# Antibody Fv design against a Sel1 repeat protein

The binding site on the Sel1 repeat family protein from Mesosutterella multiformis posed a problem of mixed chemistry. Its helices and loops placed leucine, methionine and tyrosine among acidic, basic and polar groups. A binder had to cover the nonpolar surface while giving partners to the polar groups it cut off from water.

All structures and outcomes described here were computed, not measured.

Target sequence: MNGKLGDEMKKDGIPFLEKAAEANDPYGTLNFGLAYLSGTVIALDREKGKALVKKAADLGSDDAASMLESLA

Starting Fv: VH: QVQLQESGPGLVKPSETLSLTCTVSGGSMDNAYLSWIRQPPGKGLEWIGYIDDSGSTNYNPSLKSRVTISVDTSKKQFSLKLSSVTAADTAVYYCARAHSFFGLPLIIIWGQGTMVTVSS VL: QSALTQPASVSGSPGQSITISCTGTSSDVGDLDFVSWYQQHPGKAPKFMIYDQPDGTSGVSNRFSGSKSGNTASLTISGLQAEDEADYYCSSYIGDVPGAFGGGTKLTVL

In silico complex, binder last:
Amino acid sequence: MNGKLGDEMKKDGIPFLEKAAEANDPYGTLNFGLAYLSGTVIALDREKGKALVKKAADLGSDDAASMLESLA
Amino acid sequence: QVQLQESGPGLVKPSETLSLTCTVSGGSMDNAYLSWIRQPPGKGLEWIGYIDDSGSTNYNPSLKSRVTISVDTSKKQFSLKLSSVTAADTAVYYCARAHSFFGLPLIIIWGQGTMVTVSS
Amino acid sequence: QSALTQPASVSGSPGQSITISCTGTSSDVGDLDFVSWYQQHPGKAPKFMIYDQPDGTSGVSNRFSGSKSGNTASLTISGLQAEDEADYYCSSYIGDVPGAFGGGTKLTVL
């Protein structure tokens, strides 16, 4: 849970984040957005990443909401 | 909007315990790593540790023997105790809320910081 | 094991691009999968950097962007502005220490 993830587990984690975002889970939606913003394990896509962070904030993620405010 | 505010004594005597409290307002403490970071004057940031929703703690190994982080959910507070302080522990202390991304704490919300001086 | 290594300072003129590096110094860091960056203006708390500005129009460029290669992560600031003058810290996993910080880089805007 609180440990370092291996490369294989990170790749396997992306489909789970995608499913979590489809299911409107705020935590998974935020992490999917951060994966796109960082280019972590998936190709960088700033527009998708920002849209997912906004979606996570709309879903009630306080961390996503604060990230959006710091962008202003 | 979630806000964090540090409180506690600004002066601590050598060999005593530094004790700080962070009060969380405008939101919950859930789904987060509740964290402490410090910065000695003119120096860089040093992660101290965090406590998560399950009550599990993770501490910087260089400080682990002297650090306790705890939470009081009824007061919406979490705390830092650092025992056996010396002048090297003089720093600005920040409380923070971190989001876990693949186990990496992303420190999203920071308190203002409070200066703690260790002096005779 | 070892801290993340950042240059102590970088400088640039308004409108230029600059890059701040963050390099793991041991095998414990390995390839950097994700590195977070923090901006700290004098006398203020650090602030988590999202690598992009809110898109206000089509074609609005992202002034802050991240990249990585092997054990080095980079933060690039394009279109440098006076308010970008600050200290910048990277953070990543080092061995068993999640969220270890680099030593910080002072950015001066000439």

HC and LC denote the binder's heavy and light chains, each numbered sequentially. In the starting model, CDR-H3 stretched from target Leu5 to Met67, with the light chain alongside.

## 1. HC Ser100 to Gly and HC Ile109 to Thr

In CDR-H3, the backbone of HC Ser100 hydrogen-bonded to target Tyr27 and Asn31, and HC Ile109 rested against target Ser66. The variant ranked higher than the start and became the current lead.

Gly100 kept the backbone bonds, so they did not need the serine hydroxyl, while Thr109 only grazed target Ser66. The pose shifted, letting HC Ser28 hydrogen-bond to target Asp62 and taking LC Phe34 off target Ser38. The new bonding may have helped, but neither replacement could be credited alone.

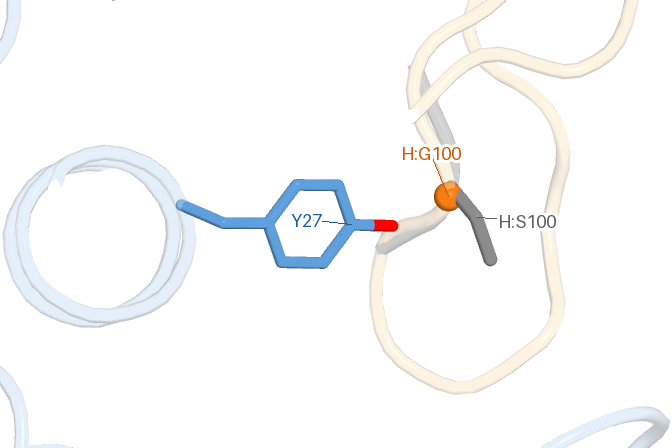
HC Ser100 to Gly near target Tyr27, with the old side chain in gray, the new in orange and target residues in blue. Here and below, any dashes link polar atoms that lie close in one sampled model; the description keeps to bonds found in a majority of the models.

## 2. HC Asn31 to Leu, HC Tyr33 to Phe and HC Arg97 to Ile

In CDR-H1, HC Asn31 lay against target Tyr27 and HC Tyr33 had no lasting contact. HC Arg97, in CDR-H3, formed a salt bridge with target Asp63. This variant ranked far lower and was discarded.

No reliable binding geometry emerged. Isoleucine cannot pair with a carboxylate, making the lost salt bridge a plausible cause, though not an isolated one.

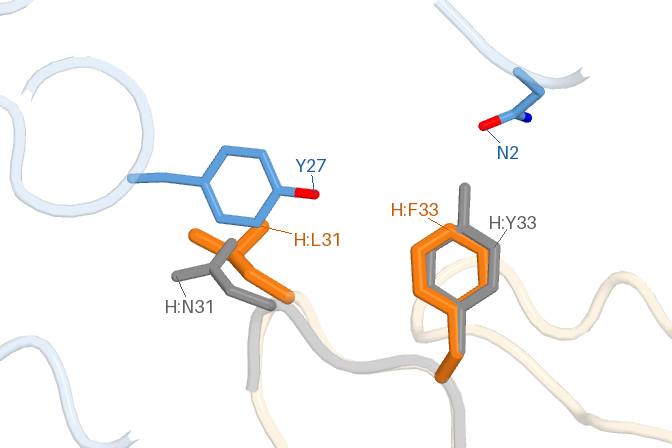
HC Asn31 to Leu and HC Tyr33 to Phe, overlaid on the earlier pose beside target Asn2 and Tyr27.

## 3. HC Gly100 to Arg, LC Phe34 to Leu and LC Tyr51 to Pro

HC Gly100 bonded through its backbone to target Tyr27 and Asn31. LC Phe34 in CDR-L1 touched target Val41, and framework LC Tyr51 brushed target Leu37. The variant underperformed the current lead in silico and was dropped.

Arg100 kept only the bond to target Tyr27, and neither new LC residue held a contact. HC His99 also stopped packing against target Asn31, so a looser fit there probably contributed.

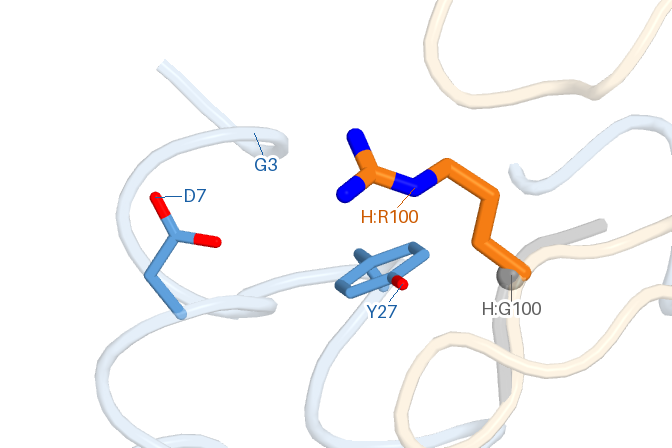
HC Gly100 to Arg with target Gly3, Asp7 and Tyr27.

## 4. HC Asn31 to Gln, HC Gly100 to Asn and LC Asp33 to Gly

HC Asn31 touched target Tyr27, HC Gly100 bonded to target Tyr27 and Asn31, and LC Asp33 in CDR-L1 paired with target Lys10. Binding was predicted to be weaker, so the current lead stayed.

Gln31 still reached target Tyr27, but Asn100 lacked the bond to target Asn31, and Gly33 could form no salt bridge. Either loss might explain the decline.

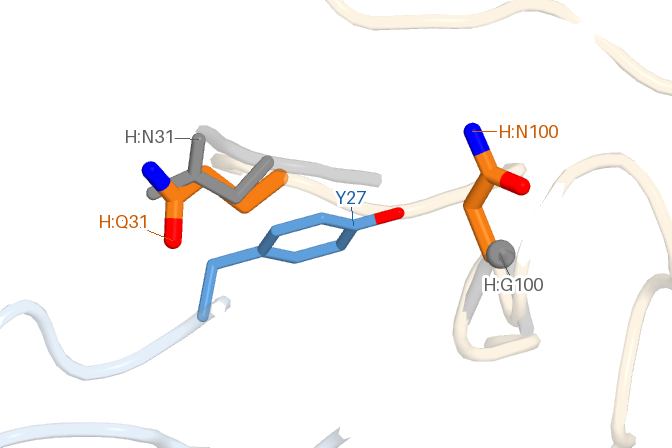
HC Gly100 to Asn and HC Asn31 to Gln beside target Tyr27.

## 5. HC His99 to Val, HC Phe102 to Met and LC Asp33 to Tyr

In CDR-H3, HC His99 sat among target Tyr27, Leu30 and Asp63 and hydrogen-bonded to target Asn31, while HC Phe102 covered target Leu5 and Leu17. LC Asp33 paired with target Lys10. The variant underperformed badly in silico and was set aside.

Val99 reached only target Asp63, Met102 moved to target Met9, and Tyr33 merely skimmed target Thr40. The combined loss of ring packing and polar pairing was the likely reason.

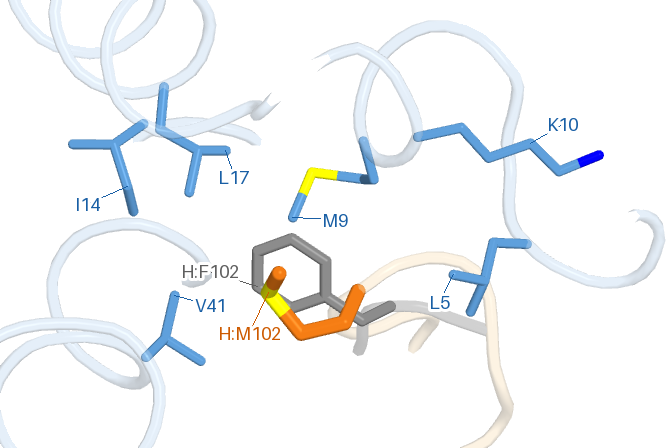
HC Phe102 to Met with target Leu5, Met9, Lys10, Ile14 and Leu17.

## 6. HC Asn31 to Asp, HC Gly100 to Arg and HC Phe102 to Ser

HC Asn31 and Gly100 engaged target Tyr27, with Gly100 also bonding to target Asn31. HC Phe102 lay over target Leu5 and Leu17. The result ranked lower and was not kept.

Asp31 left target Tyr27, and Arg100 again missed target Asn31. Ser102 lost target Leu17 but touched target Leu5 and Met9 and hydrogen-bonded to the backbone of target Gly6, perhaps partly offsetting the missing ring.

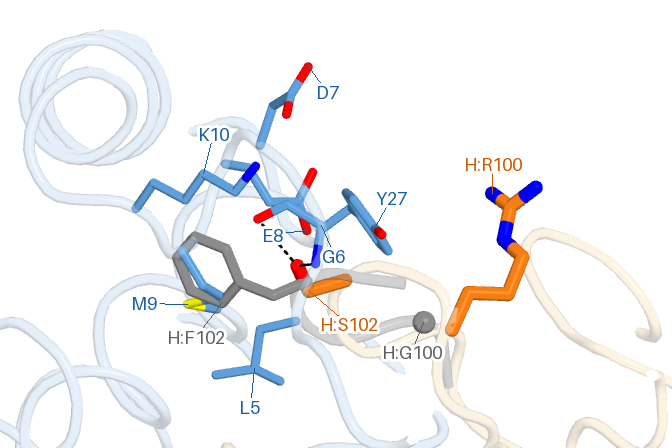
HC Phe102 to Ser and HC Gly100 to Arg with target Leu5 through Lys10 and Tyr27.

## 7. HC Arg97 to Asn, HC His99 to Phe and HC Gly100 to Val

HC Arg97 supplied the salt bridge to target Asp63, while HC His99 and Gly100 engaged target Tyr27 and Asn31. Predicted binding was much weaker, leaving the current lead in place.

The Fv could not be placed with confidence. Removing both the positive charge and histidine's hydrogen-bonding nitrogens may have left this polar patch without partners.

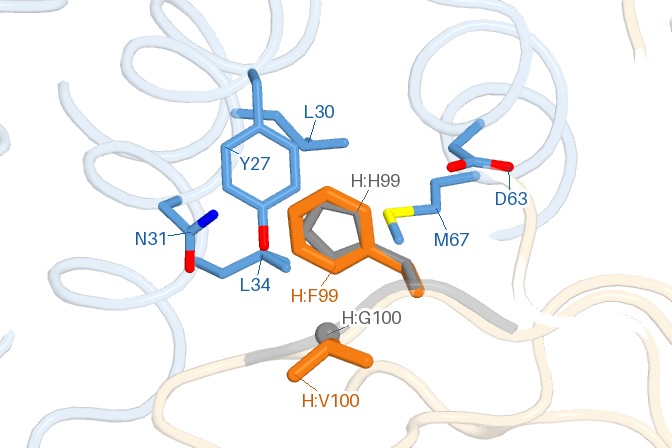
HC His99 to Phe and HC Gly100 to Val with target Tyr27, Leu30, Asn31 and Asp63.

## 8. HC Asn31 to Ser, HC Ile108 to Ser and LC Gly30 to Glu

HC Asn31 touched target Tyr27, and HC Ile108 in CDR-H3 pressed against target Asp63 and Met67. LC Gly30 in CDR-L1 had no stable partner. This variant outperformed the current lead in silico and took its place.

Both serines preserved those contacts, and Ser108 added a hydrogen bond to target Asp63, whose carboxylate plausibly suited a hydroxyl better than a hydrocarbon. Glu30 formed a salt bridge with target Lys4. As the pose moved, HC Leu106 and LC Phe48 met target Met67, although HC Ser28 lost a hydrogen bond to target Asp62. Any of the gains could have contributed.

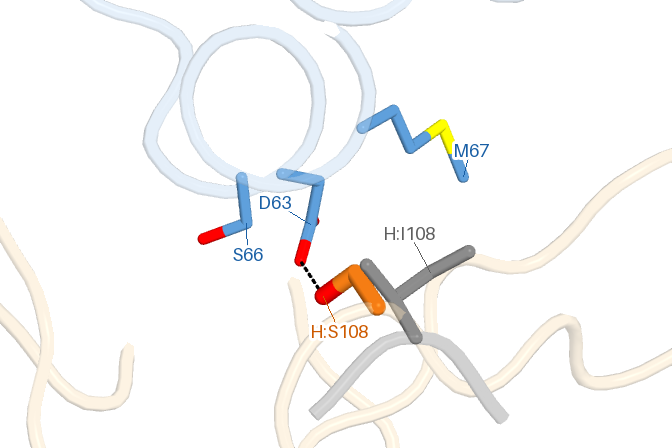
HC Ile108 to Ser with target Asp63, Ser66 and Met67.

## 9. HC Phe102 to Met and HC Leu106 to Val

HC Phe102 now contacted target Leu5, Lys10 and Leu17, and HC Leu106, also in CDR-H3, touched target Met67. The variant ranked far lower and was dropped.

Val106 still reached target Met67, but Met102 retained only target Lys10. A flexible chain apparently failed to fill the space that the flat ring had occupied.

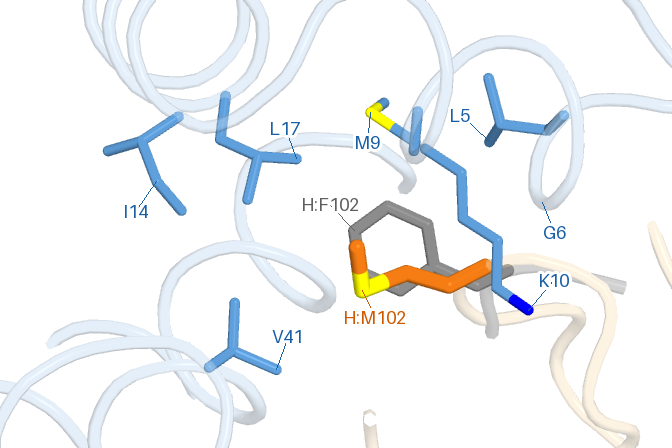
HC Phe102 to Met among target Leu5, Met9, Lys10, Leu17 and Val41.

## 10. HC Phe102 to Leu and HC Leu106 to Ile

The same positions changed again: HC Phe102 against target Leu5, Lys10 and Leu17, and HC Leu106 against target Met67. This pair was predicted to bind far more weakly and was not adopted.

The pose held and Ile106 kept its contact, yet Leu102 lost the target leucines. This suggested that position 102 needed aromatic size and shape as well as hydrophobicity, although an effect from position 106 could not be excluded.

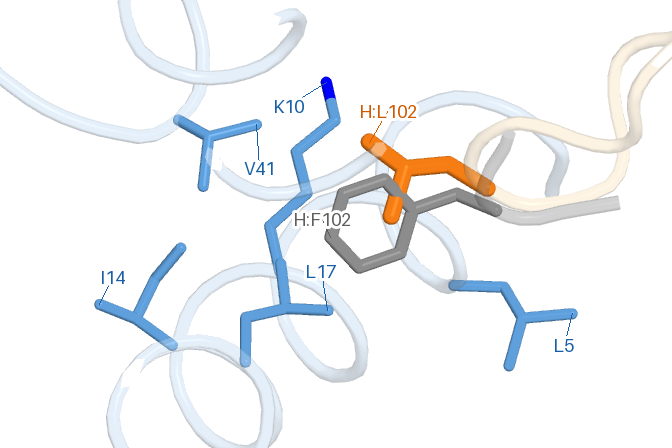
HC Phe102 to Leu with target Leu5, Lys10, Ile14, Leu17 and Val41.

## 11. HC Arg97 to Ile, LC Asp28 to Gln and LC Asp55 to Phe

HC Arg97 paired with target Asp63, LC Asp28 in CDR-L1 made no persistent contact, and LC Asp55 in CDR-L2 touched target Leu44. The variant ranked far below the current lead, which was retained.

The model settled on no dependable pose. Variant 2 had behaved likewise and shared only the Arg97 replacement, which pointed to the salt bridge.

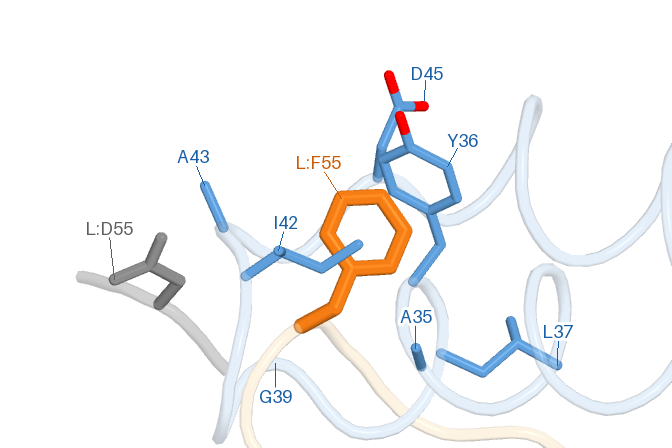
LC Asp55 to Phe, overlaid on the earlier pose near target Tyr36, Leu37, Ile42 and Asp45.

## 12. HC Phe101 to Leu, LC Gln53 to His and LC Asp96 to Gln

HC Phe101 in CDR-H3 lay along target Asn31, Leu34, Ala35 and Ser38. LC Gln53 in CDR-L2 also touched target Ser38, while LC Asp96 in CDR-L3 had no regular partner. In silico the variant underperformed by a wide margin and was discarded.

Leu101 reached only target Asn31, His53 grazed target Lys50 and Leu71, and Gln96 stayed unengaged. HC Gly100 lost its bond to target Asn31, and LC Asp52 its salt bridge to target Arg46. Poorer coverage of the helix by leucine was a likely contributor.

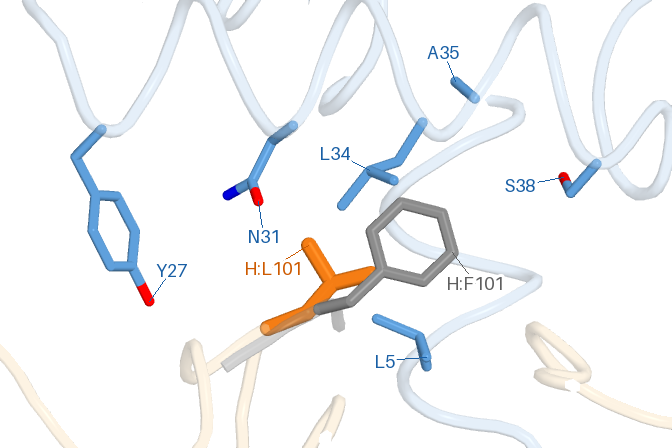
HC Phe101 to Leu with target Asn31, Leu34, Ala35 and Ser38.

## 13. HC Arg97 to His and HC Phe102 to Asp

HC Arg97 paired with target Asp63, and HC Phe102 covered target Leu5, Lys10 and Leu17. Much weaker binding was predicted, and the current lead stood.

There was no trustworthy pose to inspect. Histidine is shorter than arginine and mostly neutral, and aspartate is costly to bury beside leucines, so both replacements probably hurt.

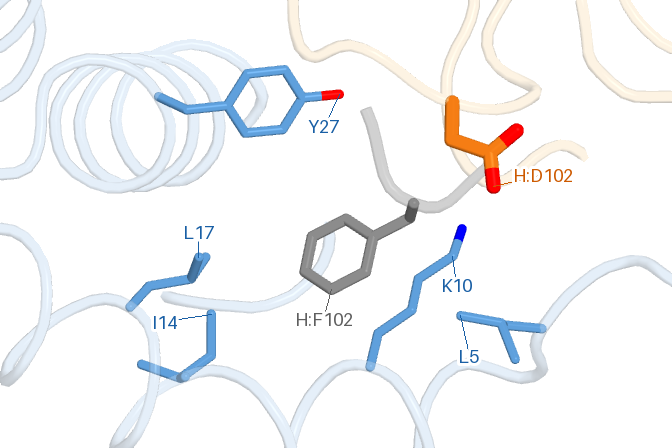
HC Phe102 to Asp, overlaid on the earlier pose with target Leu5, Lys10, Ile14 and Leu17.

## 14. HC Gly100 to Asn, HC Thr109 to Ile and LC Pro54 to Ser

HC Gly100 bonded to target Tyr27 and Asn31, HC Thr109 now hydrogen-bonded to target Ser66, and LC Pro54 in CDR-L2 brushed target Leu44. The variant was predicted to bind more tightly and became the current lead.

Unlike in variant 4, Asn100 kept the backbone bond to target Asn31, suggesting that its fit depended on its surroundings. Ile109 packed against target Ser66, to which the HC Ser108 backbone now bonded. Ser54 met target Leu37, and neighboring LC Gln53 gained contact with target Leu44 and a backbone bond to target Arg46, though LC Asp52 lost its salt bridge there. Removing proline may have let CDR-L2 settle closer, but that replacement was not tested alone.

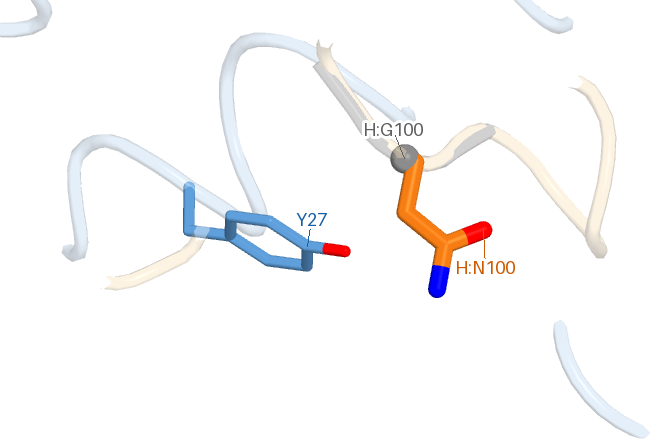
HC Gly100 to Asn beside target Tyr27.

## 15. HC Ser108 to His and LC Asp55 to Glu

HC Ser108 bonded to target Asp63 and Ser66 and touched target Met67. LC Asp55 lay against target Arg46 and paired with target Lys50. The variant ranked lower and was not carried forward.

His108 kept the same partners, but Glu55 held none despite its unchanged charge. HC Arg97 also lost packing against target Asp63, and LC Phe48 its bond to target Ser70. The longer acid may have been misaligned, or the histidine may have crowded its neighbors.

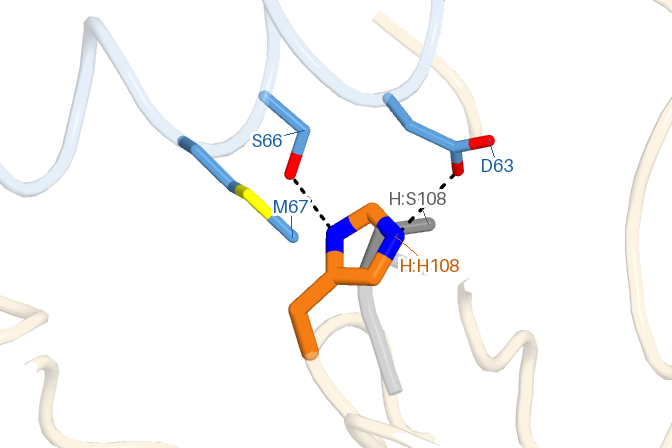
HC Ser108 to His with target Asp63, Ser66 and Met67.

## The final design and what the predictions favor

Variant 14 was the best overall and ranked far higher than the start. It carried HC Asn31 to Ser, HC Ser100 to Asn, HC Ile108 to Ser, LC Gly30 to Glu and LC Pro54 to Ser, with HC Ile109 restored. Its interface was predicted with confidence, although the LC Glu30 salt bridge was not among its final contacts.

Final Fv: VH: QVQLQESGPGLVKPSETLSLTCTVSGGSMDSAYLSWIRQPPGKGLEWIGYIDDSGSTNYNPSLKSRVTISVDTSKKQFSLKLSSVTAADTAVYYCARAHNFFGLPLISIWGQGTMVTVSS VL: QSALTQPASVSGSPGQSITISCTGTSSDVEDLDFVSWYQQHPGKAPKFMIYDQSDGTSGVSNRFSGSKSGNTASLTISGLQAEDEADYYCSSYIGDVPGAFGGGTKLTVL

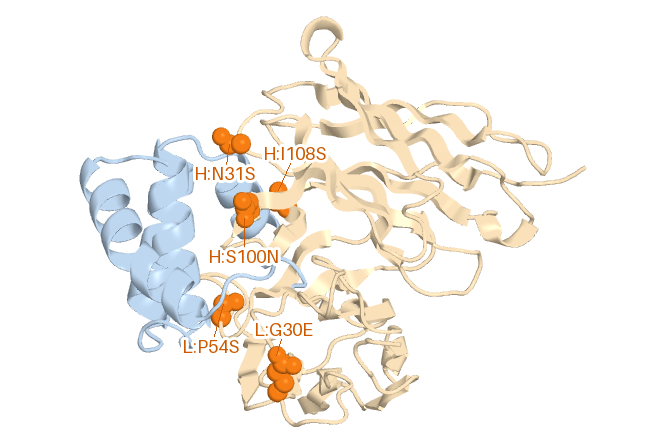
The final complex, with the target in pale blue, the binder in pale orange and side chains that differ from the start as orange spheres.

Because replacements always came in groups, preferences at single positions remained inferences. The predictions favored an interface carried by CDR-H3: arginine at HC 97 for target Asp63, histidine at HC 99 for target Tyr27 and Asn31, and phenylalanines at HC 101 and 102 for the nonpolar surfaces around target Leu34 and Leu17, respectively. HC 100 accepted serine, glycine or asparagine where its backbone still reached target Asn31, and a small hydroxyl side chain suited HC 108. In the light chain, the favored pattern was aspartates at LC 33 and 55 facing target Lys10 and Lys50, aromatic rings at LC 34 and 51, and serine at LC 54.

The predictions argued against replacing HC Arg97, which always coincided with an uncertain pose, and against trading the rings at HC 101 and 102 for aliphatic or polar side chains. They also disfavored arginine at HC 100 and combinations that broke the light-chain salt bridges to target Lys10 or Lys50.